Target, a nuclear transport factor 2 family protein from Actinomycetes (possibly one domain of it): MSTPATVLTPSTESASEALRSLYTALAAGDVAGVTARLHPDVVVVEPHELPYGGIHQGRDAFLHNVLGVMMSHAAVTLETFELYEGADGATGVLHGTLTAHTSGEQLPLHMVEVHRITDGRSTRMEIYLENPAALAAFYRRNPAPASA
Starting binder, a nanobody: QVQLVESGGGLVQAGDSLRLSCAASGRTDGIYAMAWFRQAPGKEREFVAAIQWFGDSTYYADSVRGRFTISKDNAKNTVNLRMNSLKSEDTAIYYCAAVERLGVDLGAPPSVYDYWGQGTQVTVSS

Here is the predicted structure of the unmutated complex.
Amino acid sequence: MSTPATVLTPSTESASEALRSLYTALAAGDVAGVTARLHPDVVVVEPHELPYGGIHQGRDAFLHNVLGVMMSHAAVTLETFELYEGADGATGVLHGTLTAHTSGEQLPLHMVEVHRITDGRSTRMEIYLENPAALAAFYRRNPAPASA
Amino acid sequence: QVQLVESGGGLVQAGDSLRLSCAASGRTDGIYAMAWFRQAPGKEREFVAAIQWFGDSTYYADSVRGRFTISKDNAKNTVNLRMNSLKSEDTAIYYCAAVERLGVDLGAPPSVYDYWGQGTQVTVSS
């Protein structure tokens, strides 16, 4: 009894098209769509000022320690993004809004993400914020619920 | 699609403990959060507790805070509800629920949750 072979189809998608897919999924709140665009070994670099600042190794670490933490504080609305194709990936310029879950306080979010993309998945993501101090202060004013 | 199956319900005495389990199967890679709801006869389905799947955040209804503990095992795709110091007013059908949308408020109402189990009965006698 043999198992059918899995056929891998090469991607013809550009890096910008892959990043658009990632941001479209993020804007829709589509967890599966977001994770499909992240390499399992992706490296994510966040501004040091944030509670999740520094280097995160792997997709699971990013989901748990970055997205999970951010979304425990607030809902994220991605309003616009603009994409720029590069040699080894793509760069996104994003505008969004955070809305704190308990207080309803809103903070505009203006950021740049530099992605390295291989075979339609981000392998490295460097996050640059227009005002990281404001975001850090927003998290302090709007703490995530404590574990029981 | 995601399938949820609850287990662990039963008949217990006031003051006893019970542990409910919810097993998720199917396409579980999209789950953001899982929750327990309950429905007593003649009442609306009410929130009990929720847990973020990609983090450690939890949230509890005031009526169960300090008595119930929600936990998860991502490797087994399960969520558990440990219920201590049970009271007669805890008698209900307990439902497991899951949501696939990022950033949902953990205390959100039932209409926000995408998938539901069939429920497990918990009966607390005095």

Residues in both chains are numbered sequentially along the sequences shown, not by an antibody scheme. All structures and all effects on binding described here are computed by a prediction model; none has been measured in a laboratory.

The site on the target is largely nonpolar. Its helices supply Leu26, Ala28, Val31, Ala32, Val34, Leu63, His64, Leu67, Gly68, Met71 and Ser72, and strands add Ala75 and Val76. Around them lie loop residues Gly29, Asp30 and His101, and the tail from Ala144 to Ala148.

In the starting model, all three of the binder's CDR loops reach this surface. Tyr32 in CDR1 rests against target Met71. In CDR2, Gln52 contacts Gly68 and its side chain hydrogen-bonds to that residue's backbone, while Phe54 sits against Val31 and Leu63. Leu102 in CDR3 touches Gly29, Val31 and Met71 and pairs with Gly29 backbone to backbone. Asp105, also in CDR3, lies against His101, and framework Tyr60 meets Ala148.

## Round 1: Glu100Lys

The edit replaces a negative side chain in CDR3 with a positive one. Glu100 makes only slight contact with target Gly29 and Val31. By the score, the variant is level with the starting design, which remains the best design so far. Lys100 grazes the same two residues. With so little contact at stake, reversing the charge probably has little to act on.

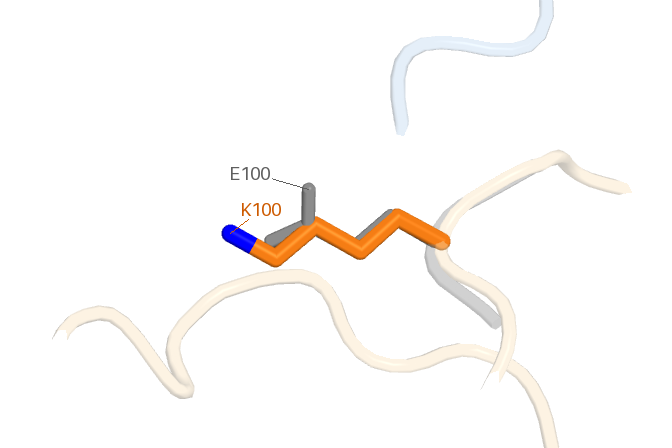
Glu100Lys in close-up, with the old side chain in gray and the new one in orange; no target residue, which would be blue, is close enough to be drawn. The close-ups each come from a single predicted structure, whose polar contacts are dashed; the text counts only contacts that most of the models share.

## Round 2: Tyr59Phe

Tyr59, in CDR2, has no lasting contact with the target in the starting design. The edit removes its hydroxyl and keeps the ring. The result is again level by the score, and the starting design stays in place. Phe59 now rests on target Pro145, a nonpolar pairing that suits an aromatic ring but brings no predicted gain.

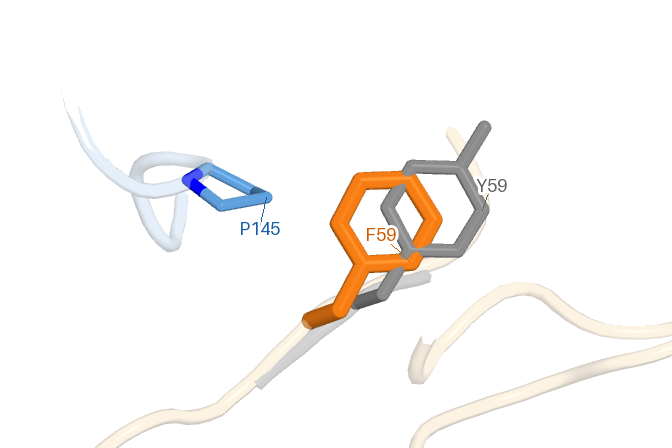
Tyr59Phe in close-up, with target Pro145.

## Round 3: Trp53Lys

This edit exchanges a large aromatic side chain in CDR2 for a long, positively charged one. Trp53 has no steady partner on the target. The variant is superior by the score and becomes the best design so far, so Lys53 is carried forward. The new contact is a hydrogen bond from the backbone of residue 53 to target His64. Since the lysine side chain itself holds no steady contact, the contacts explain the gain only in part.

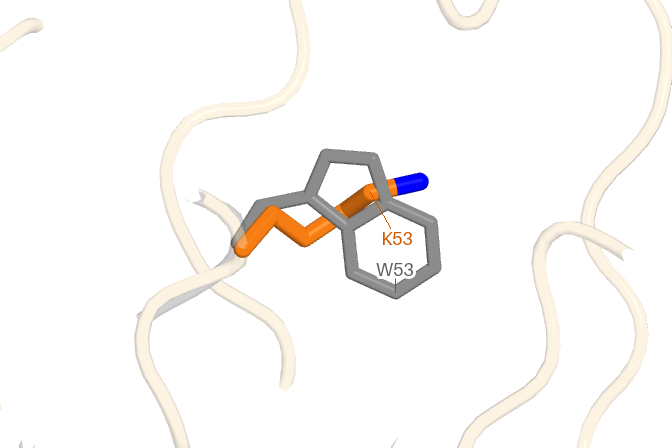
Trp53Lys in close-up; no target residue is close enough to be drawn.

## Round 4: Gly103Pro

Gly103, in CDR3, lies lightly against target Met71, Ala75 and His101. The edit puts proline in its place. Far inferior by the score, the variant is set aside. The model no longer settles on a reliable placement for the binder, so there are no new contacts to interpret. Proline is bulkier than glycine, and the tight space here may not admit it.

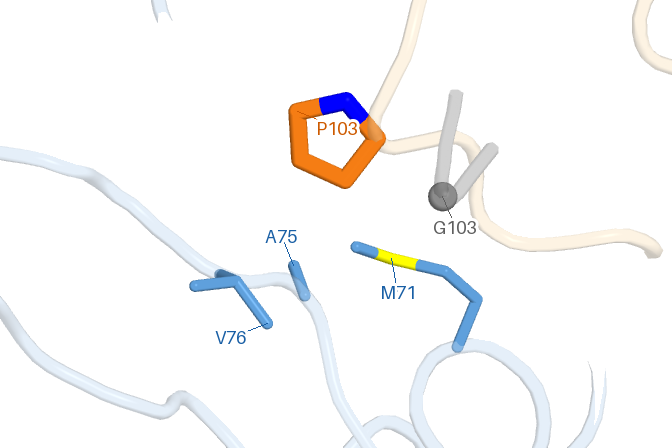
Gly103Pro in close-up, with target Met71, Ala75 and Val76.

## Round 5: Gly30Ala

The edit adds a single methyl group in CDR1, where Gly30 just reaches target Val31 and Ala32. The score puts the variant level with the best design so far, which is unchanged. Ala30 makes the same light contacts. The methyl group is small and nonpolar, as are its neighbors, which may be why it makes no difference.

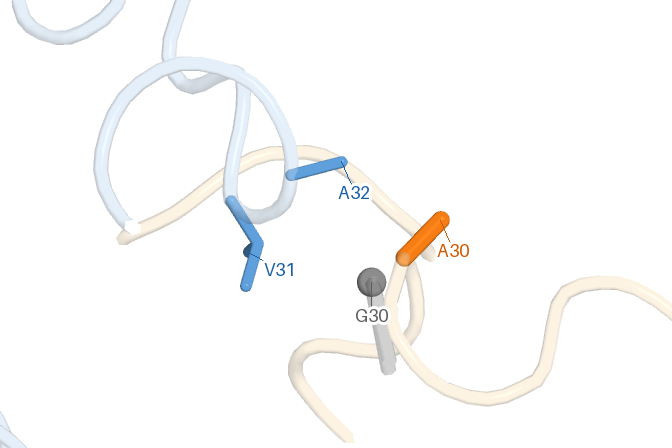
Gly30Ala in close-up, with target Val31 and Ala32.

## Round 6: Tyr59Phe/Glu100Lys

Two earlier edits now come together on the design carrying Lys53. Here Tyr59 sits against target Pro145, and Glu100 still touches Gly29 and Val31 only lightly. The pair is far inferior by the score and is not kept. Phe59 loses its hold on Pro145, while Lys100 keeps the faint contacts of its predecessor. The lost contact fits the drop, but the round cannot separate the two edits.

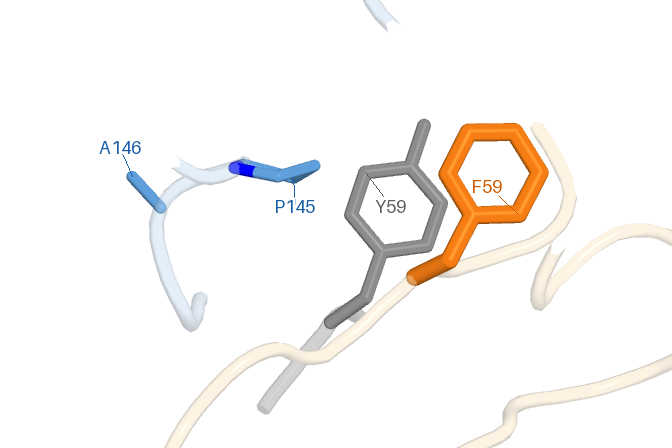
Tyr59Phe in close-up, with target Pro145 and Ala146.

## Round 7: Glu100Lys/Leu102Phe

Both edits are in CDR3. Glu100 has its usual slight contact with target Gly29 and Val31. Leu102 touches Gly29, Val31, Leu67 and Met71, and shares a backbone-to-backbone hydrogen bond with Gly29. Together the edits are superior by the score, and both are carried forward in the new best design so far.

Phe102 keeps the bond to Gly29 and all of leucine's contacts, and adds Leu26 and Val34. Elsewhere, Tyr32 gains Val31, Asp56 pairs with Ala148 through the backbones, and the Thr58 side chain hydrogen-bonds to the backbone of Ala146; Asp105 lets go of His101. A larger nonpolar ring plausibly fills this greasy patch better, although Lys100 arrives at the same time and its share is unknown.

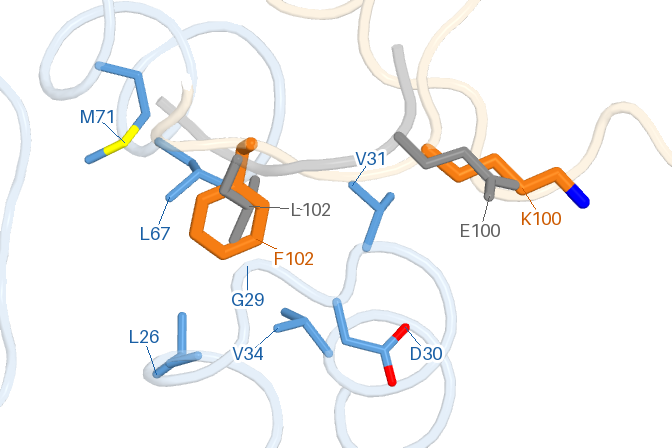
Glu100Lys and Leu102Phe in close-up, with target Leu26, Gly29, Asp30, Val31, Val34, Leu67 and Met71.

## Round 8: Tyr59Phe

The hydroxyl of Tyr59 is removed once more, now beside Lys100 and Phe102. Tyr59 lies against target Pro145 beforehand. By the score this variant is far inferior, and tyrosine stays. Phe59 still meets Pro145, and Tyr60 gains Ala148. However, Tyr32 loses Val31, and the hydrogen bonds of Asp56 to Ala148 and Thr58 to Ala146 disappear. Those losses fit the result, but the contacts do not show why removing one hydroxyl would cause them.

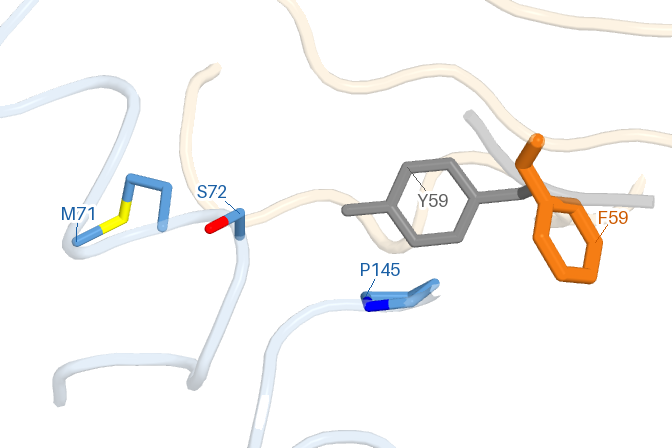
Tyr59Phe in close-up, with target Met71, Ser72 and Pro145.

## Round 9: Ser57Gln

Ser57, in CDR2, skims target Ser72, Ala144, Pro145 and Ala146. The edit gives it a longer polar side chain. The outcome is level by the score, so serine remains. Gln57 settles on Ser72 and its side chain hydrogen-bonds to the backbone of Pro145, while Tyr60 gains Ala148. In exchange, Asp56 loses its bond to Ala148, and Thr58 loses both its bond to Ala146 and its contact with Ala148. The longer side chain finds partners, but the gains and losses seem to cancel.

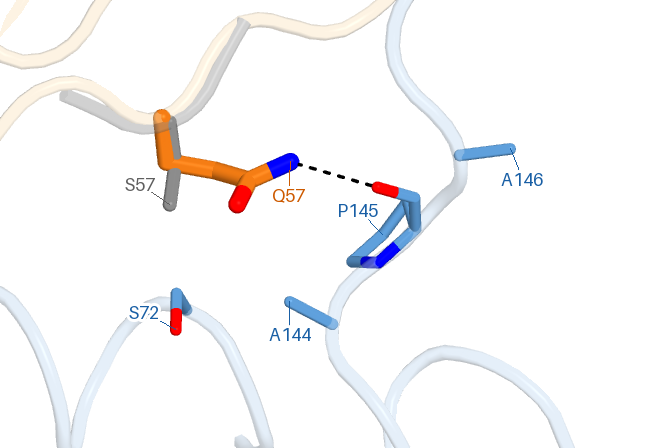
Ser57Gln in close-up, with target Ser72, Ala144, Pro145 and Ala146.

## Round 10: Phe54Ala

Phe54, in CDR2, rests on target Val31, Leu63 and His64. The edit cuts its ring back to a methyl group. The variant proves far inferior by the score, and Phe54 is retained. The model finds no dependable placement for the binder. Alanine is probably too small to replace the nonpolar surface that the ring offers to Val31 and Leu63.

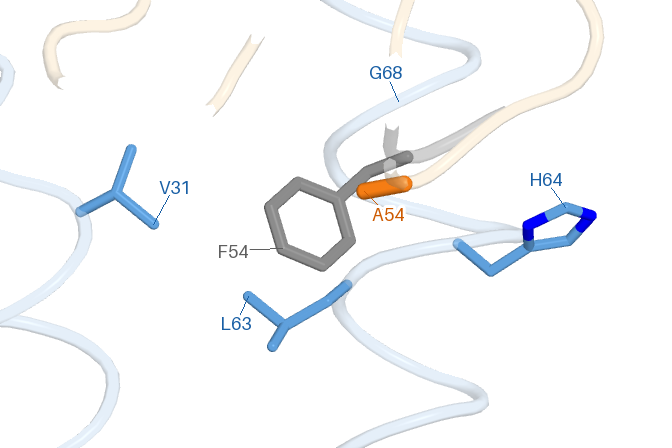
Phe54Ala in close-up, with target Val31, Leu63, His64 and Gly68.

## Round 11: Phe102Met

Here CDR3 trades an aromatic side chain for a flexible nonpolar one. Phe102 touches target Leu26, Gly29, Val31, Val34, Leu67 and Met71, and bonds to Gly29 through the backbone. Methionine is inferior by the score, and phenylalanine stays. Met102 keeps the backbone bond and gains Asp30, but loses Leu26 and Leu67. Gln52 gains contact with Gly68 and Asp105 with His101, whereas Tyr32 loses Val31, Phe54 loses His64 and Asp56 loses its bond to Ala148. The broad aromatic ring likely covers this nonpolar patch more fully.

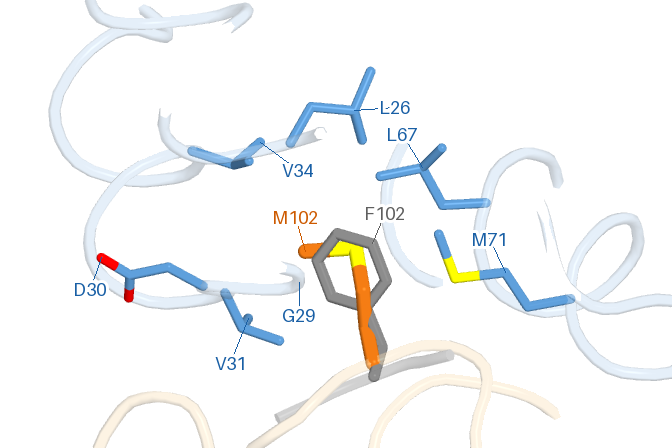
Phe102Met in close-up, with target Leu26, Gly29, Asp30, Val31, Val34, Leu67 and Met71.

## Round 12: Gln52Glu

The edit turns a neutral CDR2 side chain into a negatively charged one of similar size. Gln52 hydrogen-bonds through its side chain to the backbone of target Gly68. The score rates the variant far inferior, and Gln52 remains. Glu52 has no steady contact, the whole binder shifts, and the contacts of Asp56 and Thr58 with the target's tail are lost. Because size barely changes, the added charge is the likely cause.

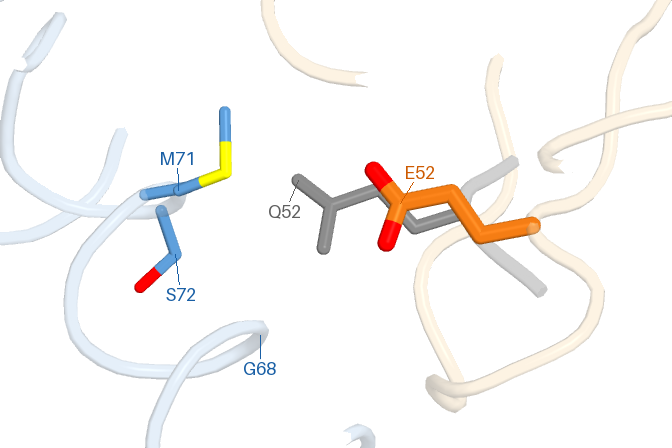
Gln52Glu in close-up, with target Gly68, Met71 and Ser72.

## Round 13: Tyr32Phe

Tyr32, in CDR1, lies against target Val31 and Met71. The edit removes its hydroxyl. This variant is superior by the score and becomes the best design so far, carrying Phe32 forward. Phe32 keeps both contacts, though Asp56 loses its backbone bond to Ala148. A fully nonpolar ring may simply suit these two nonpolar neighbors better.

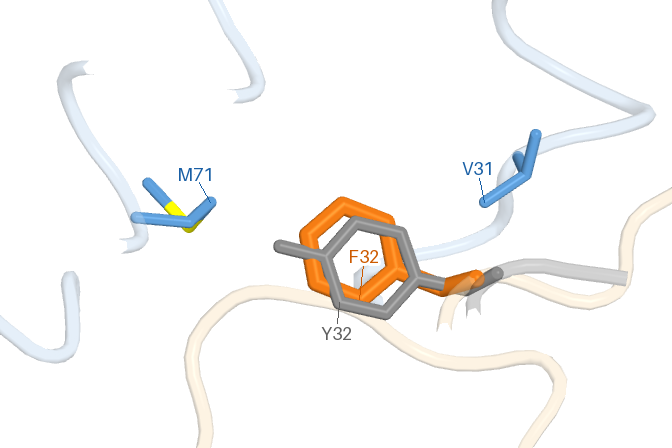
Tyr32Phe in close-up, with target Val31 and Met71.

## Round 14: Tyr59Phe

The same CDR2 edit returns, this time alongside Phe32. Tyr59 is again in contact with target Pro145. Now the variant is level by the score, and the best design so far keeps its tyrosine. Phe59 touches Ser72 as well as Pro145, and the Gln52 side chain gains a hydrogen bond to the backbone of Ser72. These additions bring no predicted benefit, and the contacts do not say why.

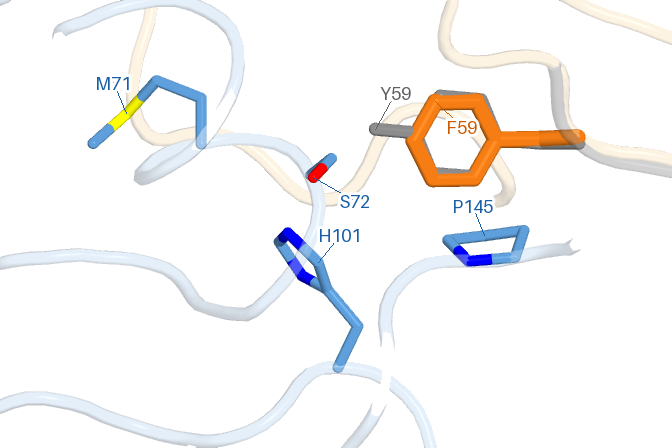
Tyr59Phe in close-up, with target Met71, Ser72, His101 and Pro145.

## Round 15: Gln52Asn/Tyr59Thr

Both edits shorten side chains in CDR2. Gln52 bonds to the backbone of target Gly68, and Tyr59 rests on Pro145. The pair is far inferior by the score and goes no further. The model gives no trustworthy placement, so neither new residue has contacts to report. Smaller side chains may fail to span the same distances, but the blame cannot be divided between them.

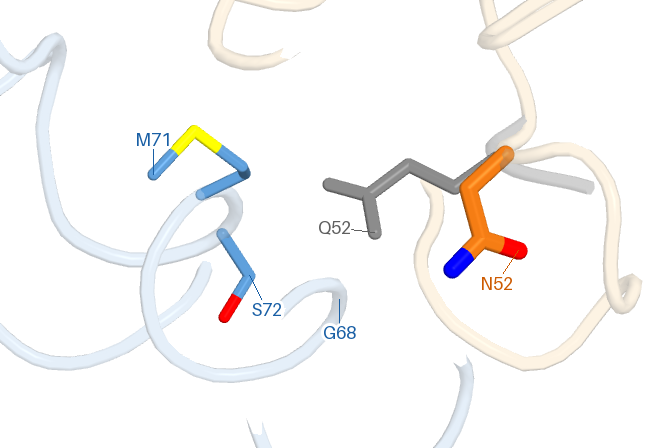
Gln52Asn laid onto the earlier design's pose, with target Gly68, Met71 and Ser72.

## Round 16: Gly103Ala/Asp105Val

In CDR3, Gly103 brushes target Met71, Ala75 and Val76, and Asp105 brushes His101. The edits add a methyl group at the first position and replace a charge with a nonpolar side chain at the second. Far inferior by the score, the pair is dropped. Ala103 has no steady contact, and Val105 touches His101 as lightly as before. Added bulk at 103 may be unwelcome, but the loss of charge at 105 could contribute too.

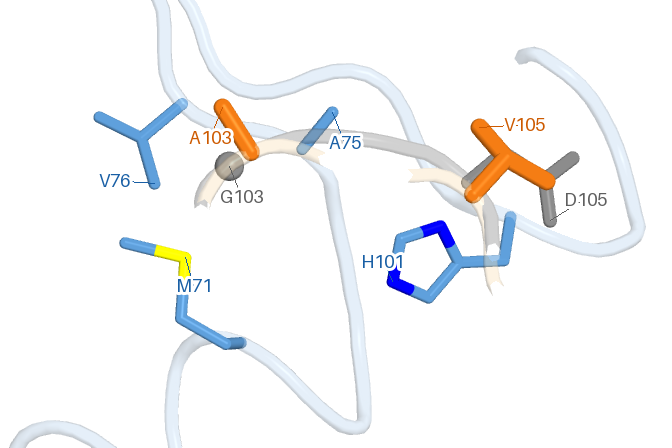
Gly103Ala and Asp105Val in close-up, with target Met71, Ala75, Val76 and His101.

## Round 17: Asp29Arg/Phe54Tyr

Asp29, in CDR1, has a faint contact with target Ala32, while Phe54 rests on Val31, Leu63 and His64. The edits reverse a charge and add a hydroxyl. The combination is level by the score and is not carried forward. Arg29 has no steady contact, but Tyr54 meets the same three residues as phenylalanine. Keeping the aromatic ring probably preserves what matters at 54.

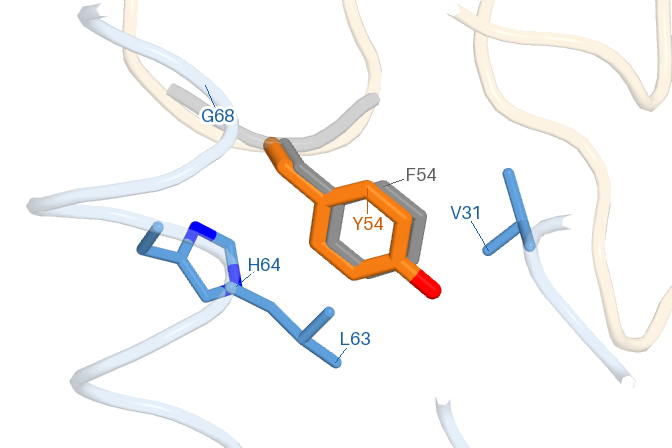
Phe54Tyr in close-up, with target Val31, Leu63, His64 and Gly68.

## The best design and what this target wants

The best design overall is the one from Round 13, which carries Tyr32Phe, Trp53Lys, Glu100Lys and Leu102Phe. It is far superior to the starting design by the score, and its interface is modelled with confidence.

Final binder sequence: QVQLVESGGGLVQAGDSLRLSCAASGRTDGIFAMAWFRQAPGKEREFVAAIQKFGDSTYYADSVRGRFTISKDNAKNTVNLRMNSLKSEDTAIYYCAAVKRFGVDLGAPPSVYDYWGQGTQVTVSS

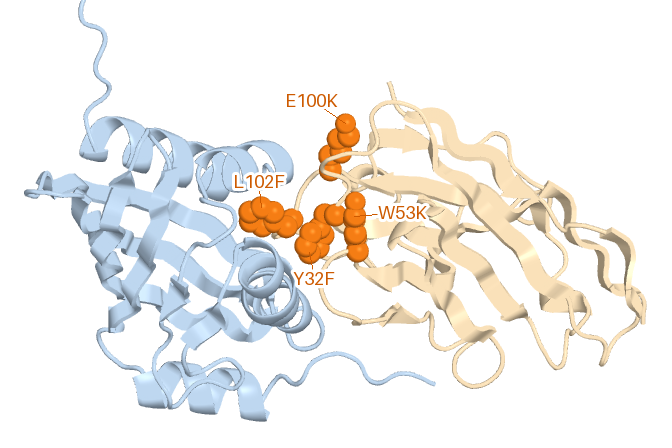
The whole final complex, with the target in pale blue, the binder in pale orange and the side chains that differ from the start as orange spheres.

The predictions favor a binder that meets the target's nonpolar helical patch with aromatic rings. At 102, phenylalanine outranks methionine; its advantage over leucine was seen only together with Glu100Lys. At 54, an aromatic ring is needed: alanine fails, while tyrosine holds level alongside Asp29Arg. At 32, phenylalanine is preferred to tyrosine.

Position 52 calls for a neutral polar side chain that can reach the backbone of Gly68. Glutamine does this, and a negative charge there is best avoided. Asparagine fails only in company with Tyr59Thr, so its own effect is open.

At 59, tyrosine is the safer choice against Pro145. Phenylalanine ranges from level to far inferior depending on the rest of the design, and never improves it. Glycine is favored at 103: proline fails alone, and alanine fails alongside Asp105Val. Lysine is preferred to tryptophan at 53, for reasons the contacts only partly show.

Positions 30 and 57 tolerate the single changes tried. Lysine at 100 is neutral by itself in the starting design, and its part in the later gain remains unresolved.